Fitting a helical minibinder to insulin-like growth factor-binding protein 7

How can a pair of helices grip a surface that mixes exposed strand backbone, hydrophobic side chains and charged loops? That is the problem posed by this site on the target, insulin-like growth factor-binding protein 7. Covering nonpolar surface generally helps binding, but polar groups stripped of water along the way need new partners at the right distance and angle.

Target sequence: MSLSSAPVIVTAPGEVYNVSGSQVYLSCEAVGVPTPVLTWKKVLSGKKRMELLPGDRDNLAIQTRGGPEKHEVTGWVLISPLTREEEGSYECHATNAKGEASAVGAIYLVESSDDIIKKGNGQTQADKPLGKLEEPHTHTLREVA

Starting binder, 72 residues: SMQSALIRFMRRVNKGFNKELDRLTEKLKKSKSKKRAKMLEDKIDMLEDMQEDAVKEFYIMLKIVNEIEKNQ

Predicted complex (target, then binder):
């Protein structure tokens, strides 16, 4: 018998607030045996519609880290620059042969930087993926296969 | 890998659903007839259900592919 376990989300994406033109990310971490596959979707209007990411947006990329020997996977949705079109709910979905798990996060536009501080942004500089999301001269990130 | 290929395929399928849903939604916004608006709403509802079902099947297929690749 192989040692297997259904996925568990150990770090869920949170709620992220920022201004138009900014750089934001959501993160999600899952564990399981075999190592889960992470996928992301954006919930579109009407609750029933969804977009499997990354889609066709030039300003949105997916990044994933983890391998089969670690039994863990971390994924990010990276957005630069943030526009109204990226506002909404995002679902991280982890799947392996034993089951599935999911968690929901969200991105909100706010009018000014003061509102970011008041709302308690769930993302910090210390939690950034691989340091590719930079301030005014941000490099566009794309999904790594 | 079979997992990567399945994911890429399902992204393409989902994009197709969204393209058609966007087209129908624009037609609905411009509709002036109650009968035509109802027809468009019904078609949109049907496609949304089909998209949801397709995503459910995608997750099922991911489980199957994960099991096959684990055993190889």
């Amino acid at each position: 018998m192989s040692l297997s376990s259904a996925p568990v989300i150990v770090t869920a994406p949170g709620e992220v607030y920022n201004v138009s033109g900014s750089q934001v990310y959501l993160s999600c971490e899952a564990v399981g045996v075999p190592t889960p596959v992470l996928t992301w979707k954006k919930v579109l209007s009407g609750k029933k519609r969804m977009e499997l990411l990354p889609g066709d947006r030039d300003n949105l990329a997916i990044q994933t880290r983890g391998g089969p020997e670690k039994h863990e996977v971390t994924g990010w949705v990276l957005i630069s620059p943030l526009t109204r079109e990226e506002e909404g709910s995002y679902e991280c979905h982890a799947t392996n042969a034993k089951g599935e798990a999911s968690a929901v996060g969200a991105i909100y536009l706010v009018e000014s930087s003061d509102d970011i501080i008041k709302k308690g942004n769930g993302q910090t500089q210390a939690d950034k993926p691989l340091g590719k999301l930079e301030e005014p001269h941000t490099h566009t990130l794309r999904e790594v296969a | 890998s079979m997992q990567s290929a399945l994911i890429r395929f399902m992204r393409r399928v989902n994009k197709g659903f969204n393209k058609e849903l966007d087209r129908l939604t624009e037609k609905l916004k411009k509709s002036k007839s109650k009968k035509r608006a109802k027809m468009l709403e019904d078609k949109i509802d049907m496609l949304e259900d089909m998209q949801e079902d397709a995503v459910k099947e995608f997750y099922i297929m991911l489980k199957i592919v994960n099991e096959i690749e684990k055993n190889q």

The structures and effects on binding described here are a prediction model's plausible estimates, and none has been measured. Each trial makes one or two replacements in the template, meaning the best design so far, and is judged against it.

Trial 1. What is the effect on affinity of changing the binder's lysine 70 to glutamine?

Result: Predicted affinity increases. Near the end of the second helix, Lys70 rests against target Pro34 and hydrogen-bonds to target Ser4. Glutamine keeps the proline contact and gives up the hydrogen bond, so the contacts do not readily explain the gain. Gln70 enters the template.

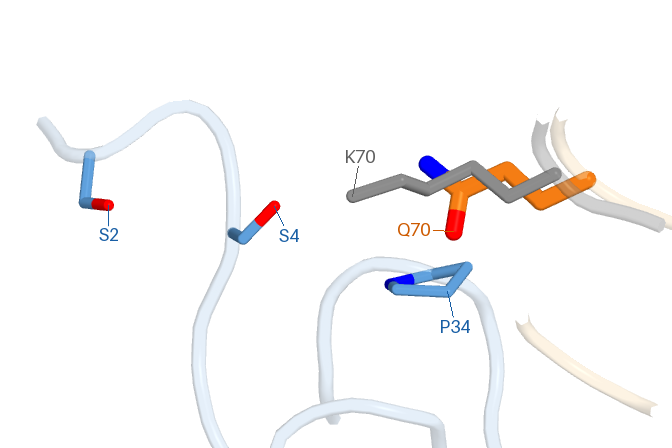
Lysine 70 to glutamine near target Ser2, Ser4 and Pro34, with the old side chain gray, the new one orange and target residues blue. The close-ups each come from a single predicted structure, whose polar contacts are dashed; a bond that most other predictions lack is treated as absent in the text.

Trial 2. Is glutamate 69 to lysine favourable or unfavourable for binding?

Result: Strongly unfavourable, the model predicts. Glu69, on the second helix, has no steady contact with the target, yet the variant cannot be placed reliably. The charge reversal may disturb the binder itself, but no contact accounts for the loss. Glu69 stays.

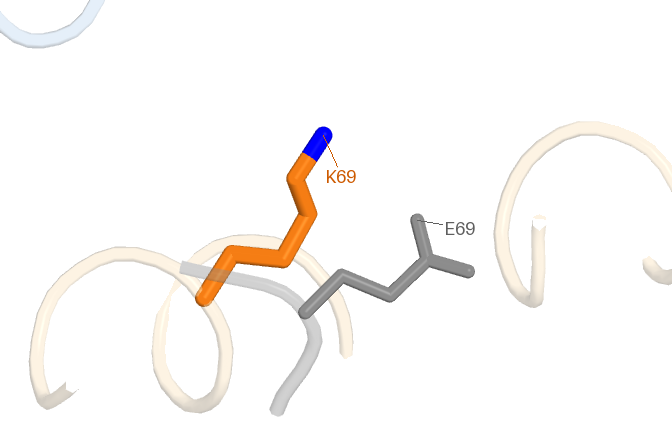
Glutamate 69 to lysine, with no target residue near enough to draw.

Trial 3. Might a variant combining isoleucine 44 to tyrosine with lysine 63 to serine bind more poorly?

Result: Yes, much poorer binding is expected. On the second helix, Ile44 only grazes target Arg49, while Lys63 lies against target Thr95, Gly99 and Glu100, forming a salt bridge with the last. The variant sits differently, with Tyr44 hydrogen-bonded to Arg49 and Ser63 to the backbone of target Gly66. Neither replacement can be blamed alone, and neither is kept.

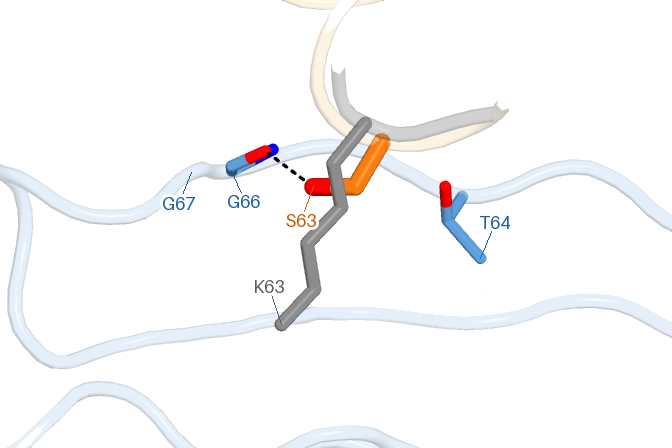
Lysine 63 to serine near target Thr64, Gly66 and Gly67, with the old binder laid onto the new pose.

Trial 4. Is the glutamate 48 to aspartate variant a stronger binder?

Result: No, it is predicted to be far weaker. The binder's Glu48 reaches from the second helix to lie along target Lys48 and Arg49, pairing with the arginine's charge. With aspartate, no dependable binding arrangement emerges. Since the charge is unchanged, the extra methylene of glutamate probably matters, for reach or for helix stability. Glu48 stays.

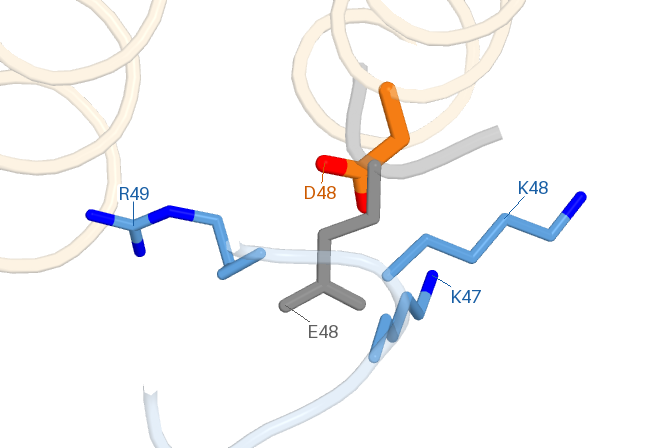
Glutamate 48 to aspartate beside target Lys47, Lys48 and Arg49.

Trial 5. How does leucine 21 to phenylalanine affect affinity?

Result: Computed affinity falls steeply. Leu21, on the first helix, packs against target Arg49, whereas the phenylalanine variant has no convincing placement. A larger, rigid ring may not fit beside the arginine. The template is unchanged.

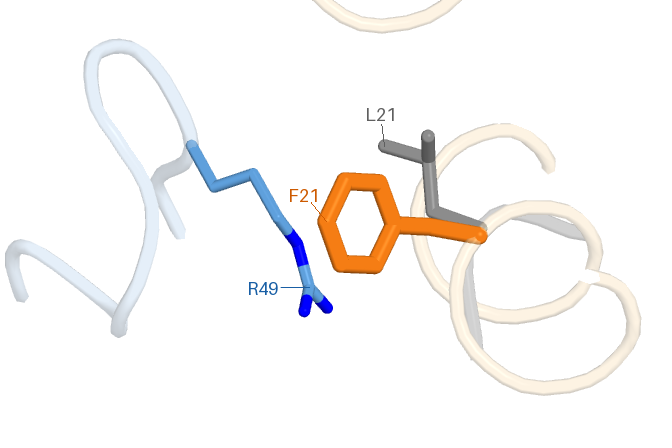
Leucine 21 to phenylalanine beside target Arg49.

Trial 6. Is leucine 21 to alanine favourable or unfavourable?

Result: Unfavourable, according to the prediction. Ala21 still touches target Arg49, but its neighbours rearrange. Arg49 gains hydrogen bonds to binder Asn18 while losing its hydrogen bond to binder Thr25 and its salt bridge to binder Glu48. Target Lys48 now lies against binder Glu52 instead of Glu48. Leucine's bulk plausibly holds the arginine toward its partners, and Leu21 is retained.

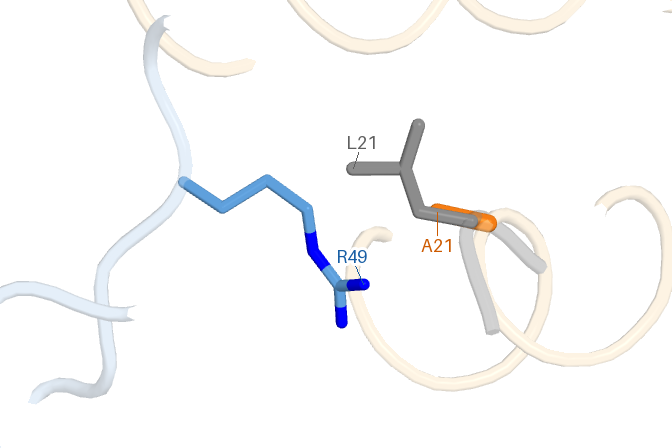
Leucine 21 to alanine beside target Arg49.

Trial 7. Might the tyrosine 59 to leucine variant be expected to bind more poorly?

Result: Yes, far poorer binding is expected. Tyr59, on the second helix, lies against His93 on a target strand. With leucine the model is unsure where the binder sits. A branched aliphatic group may be a poor substitute for a flat, polar-tipped ring here. Tyr59 stays.

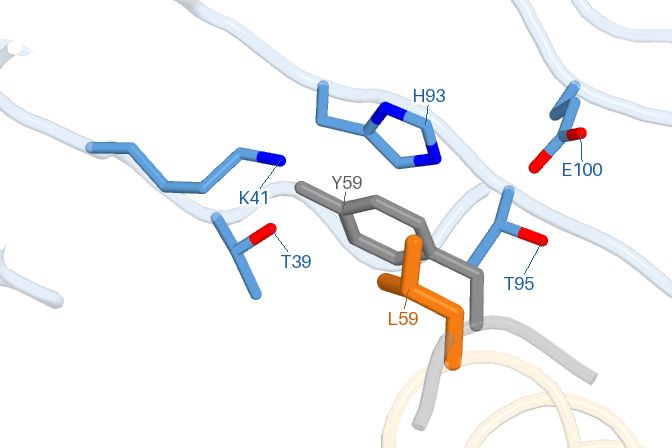
Tyrosine 59 to leucine among target Thr39, Lys41, His93, Thr95 and Glu100.

Trial 8. Does leucine 62 to arginine make a stronger binder?

Result: No, a much weaker one is predicted. Leu62, on the second helix, covers target Thr95, and the arginine variant yields no trustworthy complex. A long, charged side chain is probably hard to accommodate against this strand surface. The replacement is dropped.

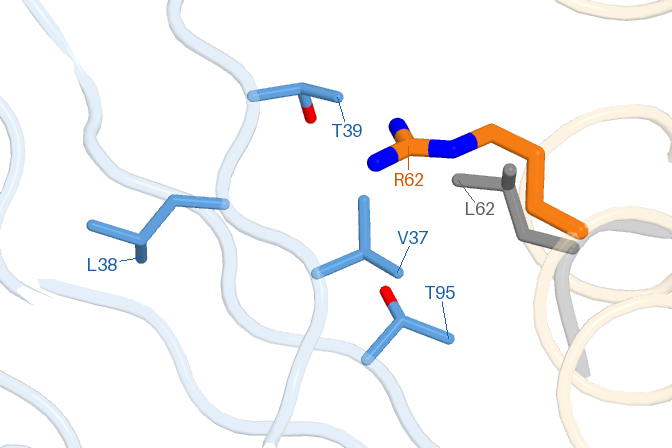
Leucine 62 to arginine near target Val37, Leu38, Thr39 and Thr95, with the variant laid onto the earlier pose.

Trial 9. What happens to affinity when glutamine 51 to tyrosine accompanies glutamate 67 to arginine?

Result: Modelled affinity decreases sharply. On the second helix, Gln51 touches target Met50 and hydrogen-bonds to its backbone, while Glu67 rests on target Ala97. The variant's placement is uncertain. Losing the amide, reversing the charge or both could be responsible, and neither replacement goes forward.

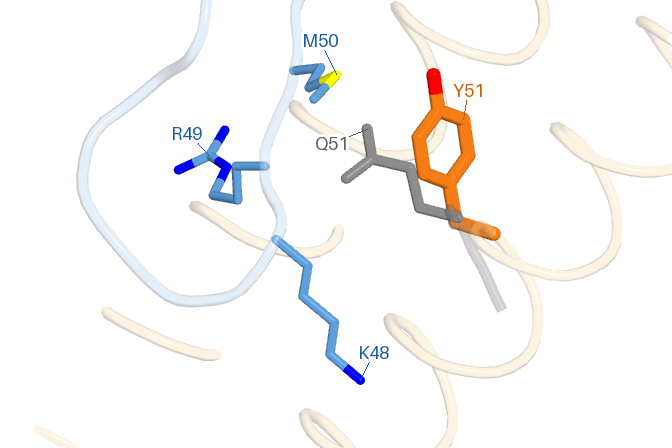
Glutamine 51 to tyrosine near target Lys48, Arg49 and Met50.

Trial 10. Is threonine 25 to aspartate favourable or unfavourable for binding?

Result: Favourable, according to the prediction. Thr25, on the first helix, hydrogen-bonds to target Arg49. Aspartate instead forms salt bridges with both Arg49 and target Lys47. A carboxylate appears to complement this basic loop better than a neutral hydroxyl does. Asp25 joins Gln70 in the template.

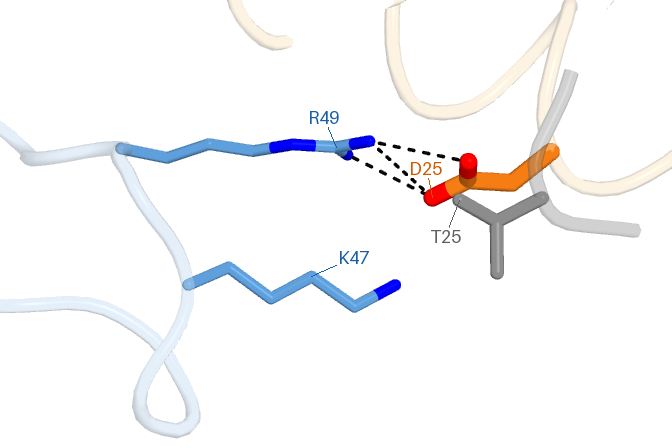
Threonine 25 to aspartate beside target Lys47 and Arg49.

Trial 11. Might glutamine 3 to leucine, together with tyrosine 59 to leucine, weaken binding?

Result: Yes, a large loss is expected. Gln3, early in the first helix, packs against target Val37, which Leu3 scarcely reaches. Leu59 still meets target His93 but lacks the hydrogen bond that Tyr59 makes to target Lys41 in this template. Elsewhere, binder Ile7 leaves target Thr39 and binder Asn66 leaves target Asn96 and Ala97, although binder Gln70 gains a hydrogen bond to the backbone of target Thr35. Trial 7 makes Leu59 a likely cause, while the share of Leu3 is unknown. Both are dropped.

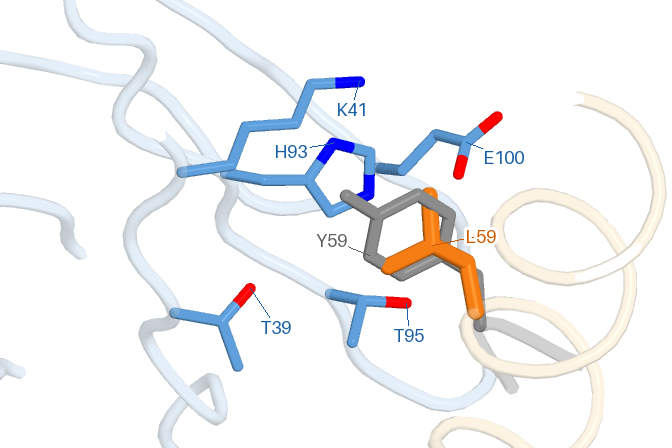
Tyrosine 59 to leucine with target Thr39, Lys41, His93, Thr95 and Glu100.

Trial 12. Is the glutamate 67 to aspartate variant a stronger binder?

Result: No, it is predicted to bind about as well. Either acid rests against Ala97 in a target loop, which suggests that this contact does not need glutamate's full length. The template keeps Glu67.

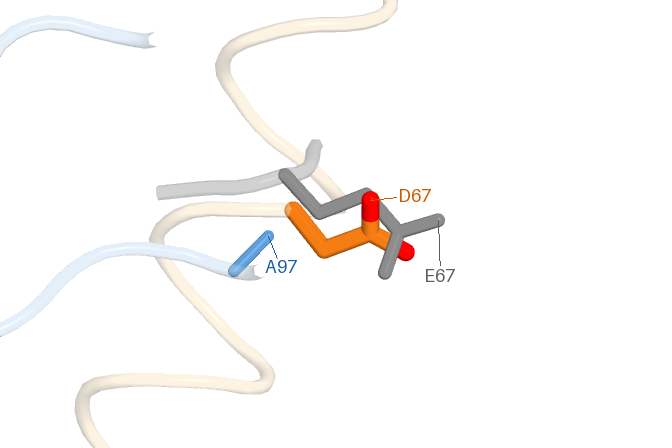
Glutamate 67 to aspartate beside target Ala97.

Trial 13. What is the effect of leucine 21 to serine on affinity?

Result: Predicted affinity drops greatly. Ser21 remains against target Arg49, but contacts shift along the first helix. Binder Met10 and Arg11 settle onto target Leu52, binder Asn14 loses its packing and backbone hydrogen bond there, and binder Lys15 no longer lies against target Asp56. With phenylalanine and alanine also faring worse, position 21 seems to need a medium-sized aliphatic group. Leu21 stays.

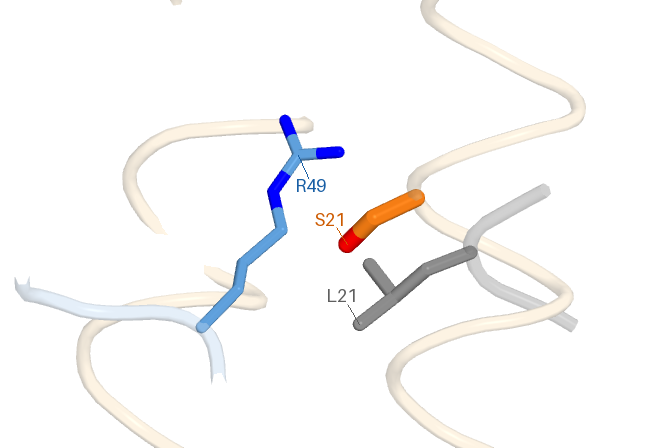
Leucine 21 to serine beside target Arg49.

Trial 14. Is methionine 10 to isoleucine, combined with asparagine 14 to tryptophan, favourable or unfavourable?

Result: Very unfavourable in the model. On the first helix, Met10 only brushes target Leu52, whereas Asn14 packs against it and hydrogen-bonds to the backbone of target Met50 and Leu52. The variant finds no well-defined position. Tryptophan is unlikely to reproduce the small amide's bonds, although this trial cannot separate the two replacements. Neither is kept.

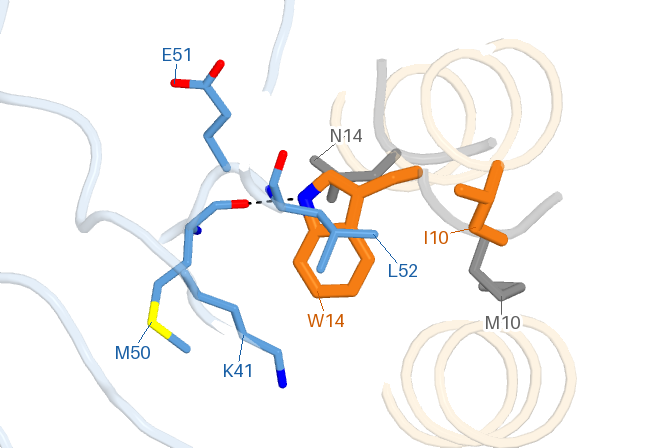
Asparagine 14 to tryptophan and methionine 10 to isoleucine near target Lys41, Met50, Glu51 and Leu52.

Trial 15. Might the asparagine 14 to glutamine variant bind more poorly?

Result: Yes, much poorer binding is expected. Gln14 touches target Met50 but loses asparagine's hydrogen bonds to the strand backbone. Farther away, binder Asn66 loses its bond to the backbone of target Ala97. Backbone groups have little freedom to move, so an extra methylene probably puts the amide out of register. Asn14 stays.

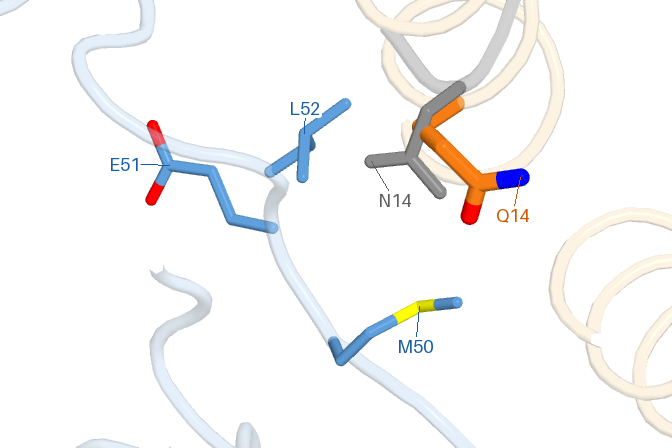
Asparagine 14 to glutamine beside target Met50, Glu51 and Leu52.

Trial 16. Is the tyrosine 59 to arginine variant a stronger binder?

Result: No, it is predicted to be weaker. Arg59 keeps contact with target His93 and gains a salt bridge to target Glu91, but it puts positive charge beside target Lys41, formerly tyrosine's hydrogen-bond partner. Binder Lys63 also loses its packing against target Thr95 and Glu100 and its salt bridge to the latter. These costs apparently outweigh the new charge pair, and Tyr59 stays.

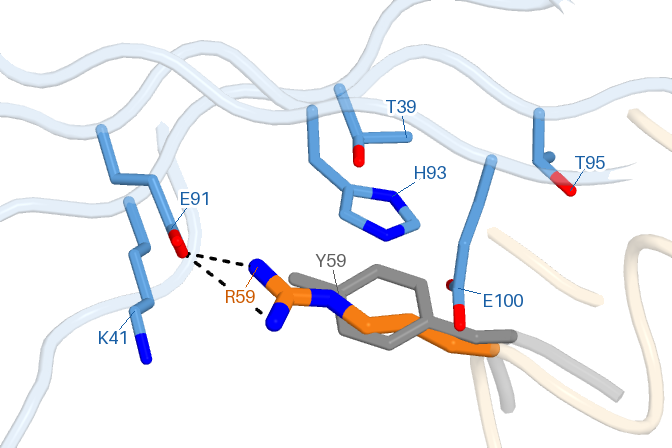
Tyrosine 59 to arginine among target residues including Lys41, Glu91, His93 and Glu100.

Trial 17. How do methionine 10 to alanine and arginine 11 to leucine together affect affinity?

Result: Computed affinity increases. Arg11, on the first helix, touches target Pro54, hydrogen-bonds to the backbone of target Gly55 and pairs with target Asp56. Leu11 instead nestles against target Leu52, Leu53 and Pro54, while Ala10, like methionine, hardly meets Leu52. Binder Asn14 gains contact with target Glu51, and binder Ile7 loses contact with target Thr39. Covering the nonpolar patch may be worth more than the polar bonds given up, but neither replacement is tested alone. Both enter the template.

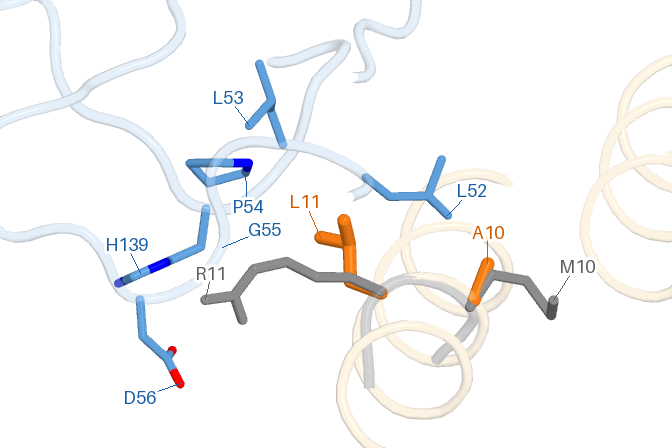
Arginine 11 to leucine and methionine 10 to alanine near target Leu52, Leu53, Pro54, Gly55 and Asp56.

Trial 18. Is valine 55 to glutamine, paired with glutamate 67 to isoleucine, favourable or unfavourable?

Result: It is predicted to be highly unfavourable. On the second helix, Val55 lies against target Met50 and Glu67 against target Ala97, and the variant gives no reliable complex. A polar amide may suit the methionine poorly, though isoleucine could also contribute. The template is unchanged.

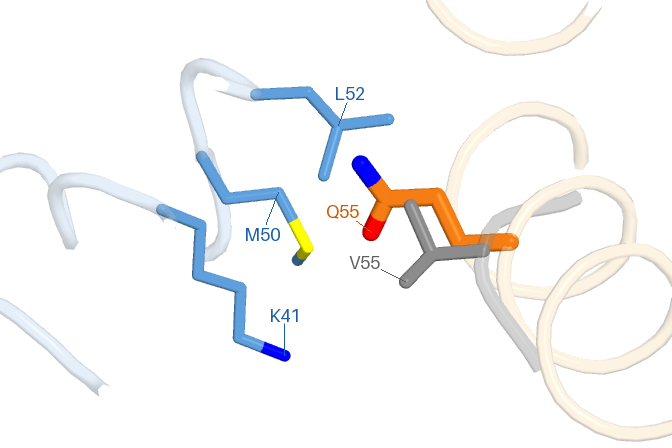
Valine 55 to glutamine near target Lys41, Met50 and Leu52, with the variant laid onto the earlier pose.

Trial 19. With Ala10 and Leu11 in the template, might asparagine 14 to glutamine weaken binding?

Result: Yes, a large loss is again expected. Gln14 lies against target Met50 and Leu52 without asparagine's hydrogen bonds to their backbone. Binder Asp25 also loses its salt bridge to target Lys47, and binder Tyr59 its hydrogen bond to target Lys41. The same outcome in two templates supports the inference that the amide's reach matters. Asn14 stays.

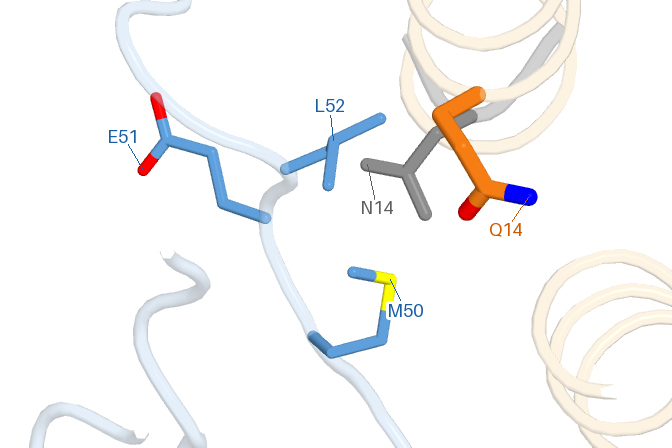
Asparagine 14 to glutamine with target Met50, Glu51 and Leu52.

The best design of the series comes from trial 17. It carries Ala10, Leu11, Asp25 and Gln70, has a confidently modelled interface, and is predicted to bind far better than the start.

Final sequence: SMQSALIRFALRVNKGFNKELDRLDEKLKKSKSKKRAKMLEDKIDMLEDMQEDAVKEFYIMLKIVNEIEQNQ

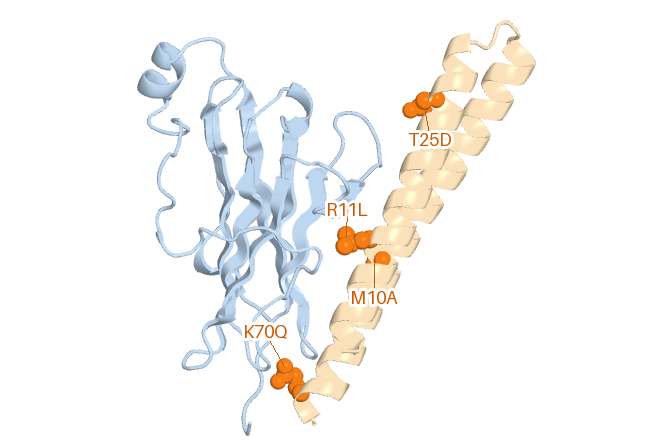
The final complex, with the target pale blue, the binder pale orange and side chains that differ from the start as orange spheres.

The predictions favour a binder that matches each part of this site in kind. At the target's basic loop, Lys47 to Arg49, they favour acids: aspartate at binder position 25 and the longer glutamate at 48, accompanied by Asp49 and Glu52, with Leu21 beside the target's arginine. Along the target strand from Met50 to Leu52, they favour amides that meet the backbone, above all binder Asn14, alongside Asn18 and Gln51.

Nonpolar contacts complete the modelled interface. Binder Leu11, tested only with Ala10, covers target Leu52 to Pro54, binder Val55 meets target Met50, and binder Leu62 meets target Thr95. At binder position 59, tyrosine supplies both a ring for target His93 and a neutral hydrogen-bond partner for target Lys41. Near the binder's end, Glu69 and Gln70 are preferred to lysine for unclear reasons, and position 67 accepts either acid.

The predictions argue against new positive charge at binder positions 59, 62 and 69, against a larger or smaller residue at 21, and against treating Asn14 or Glu48 as interchangeable with a relative that differs by one methylene.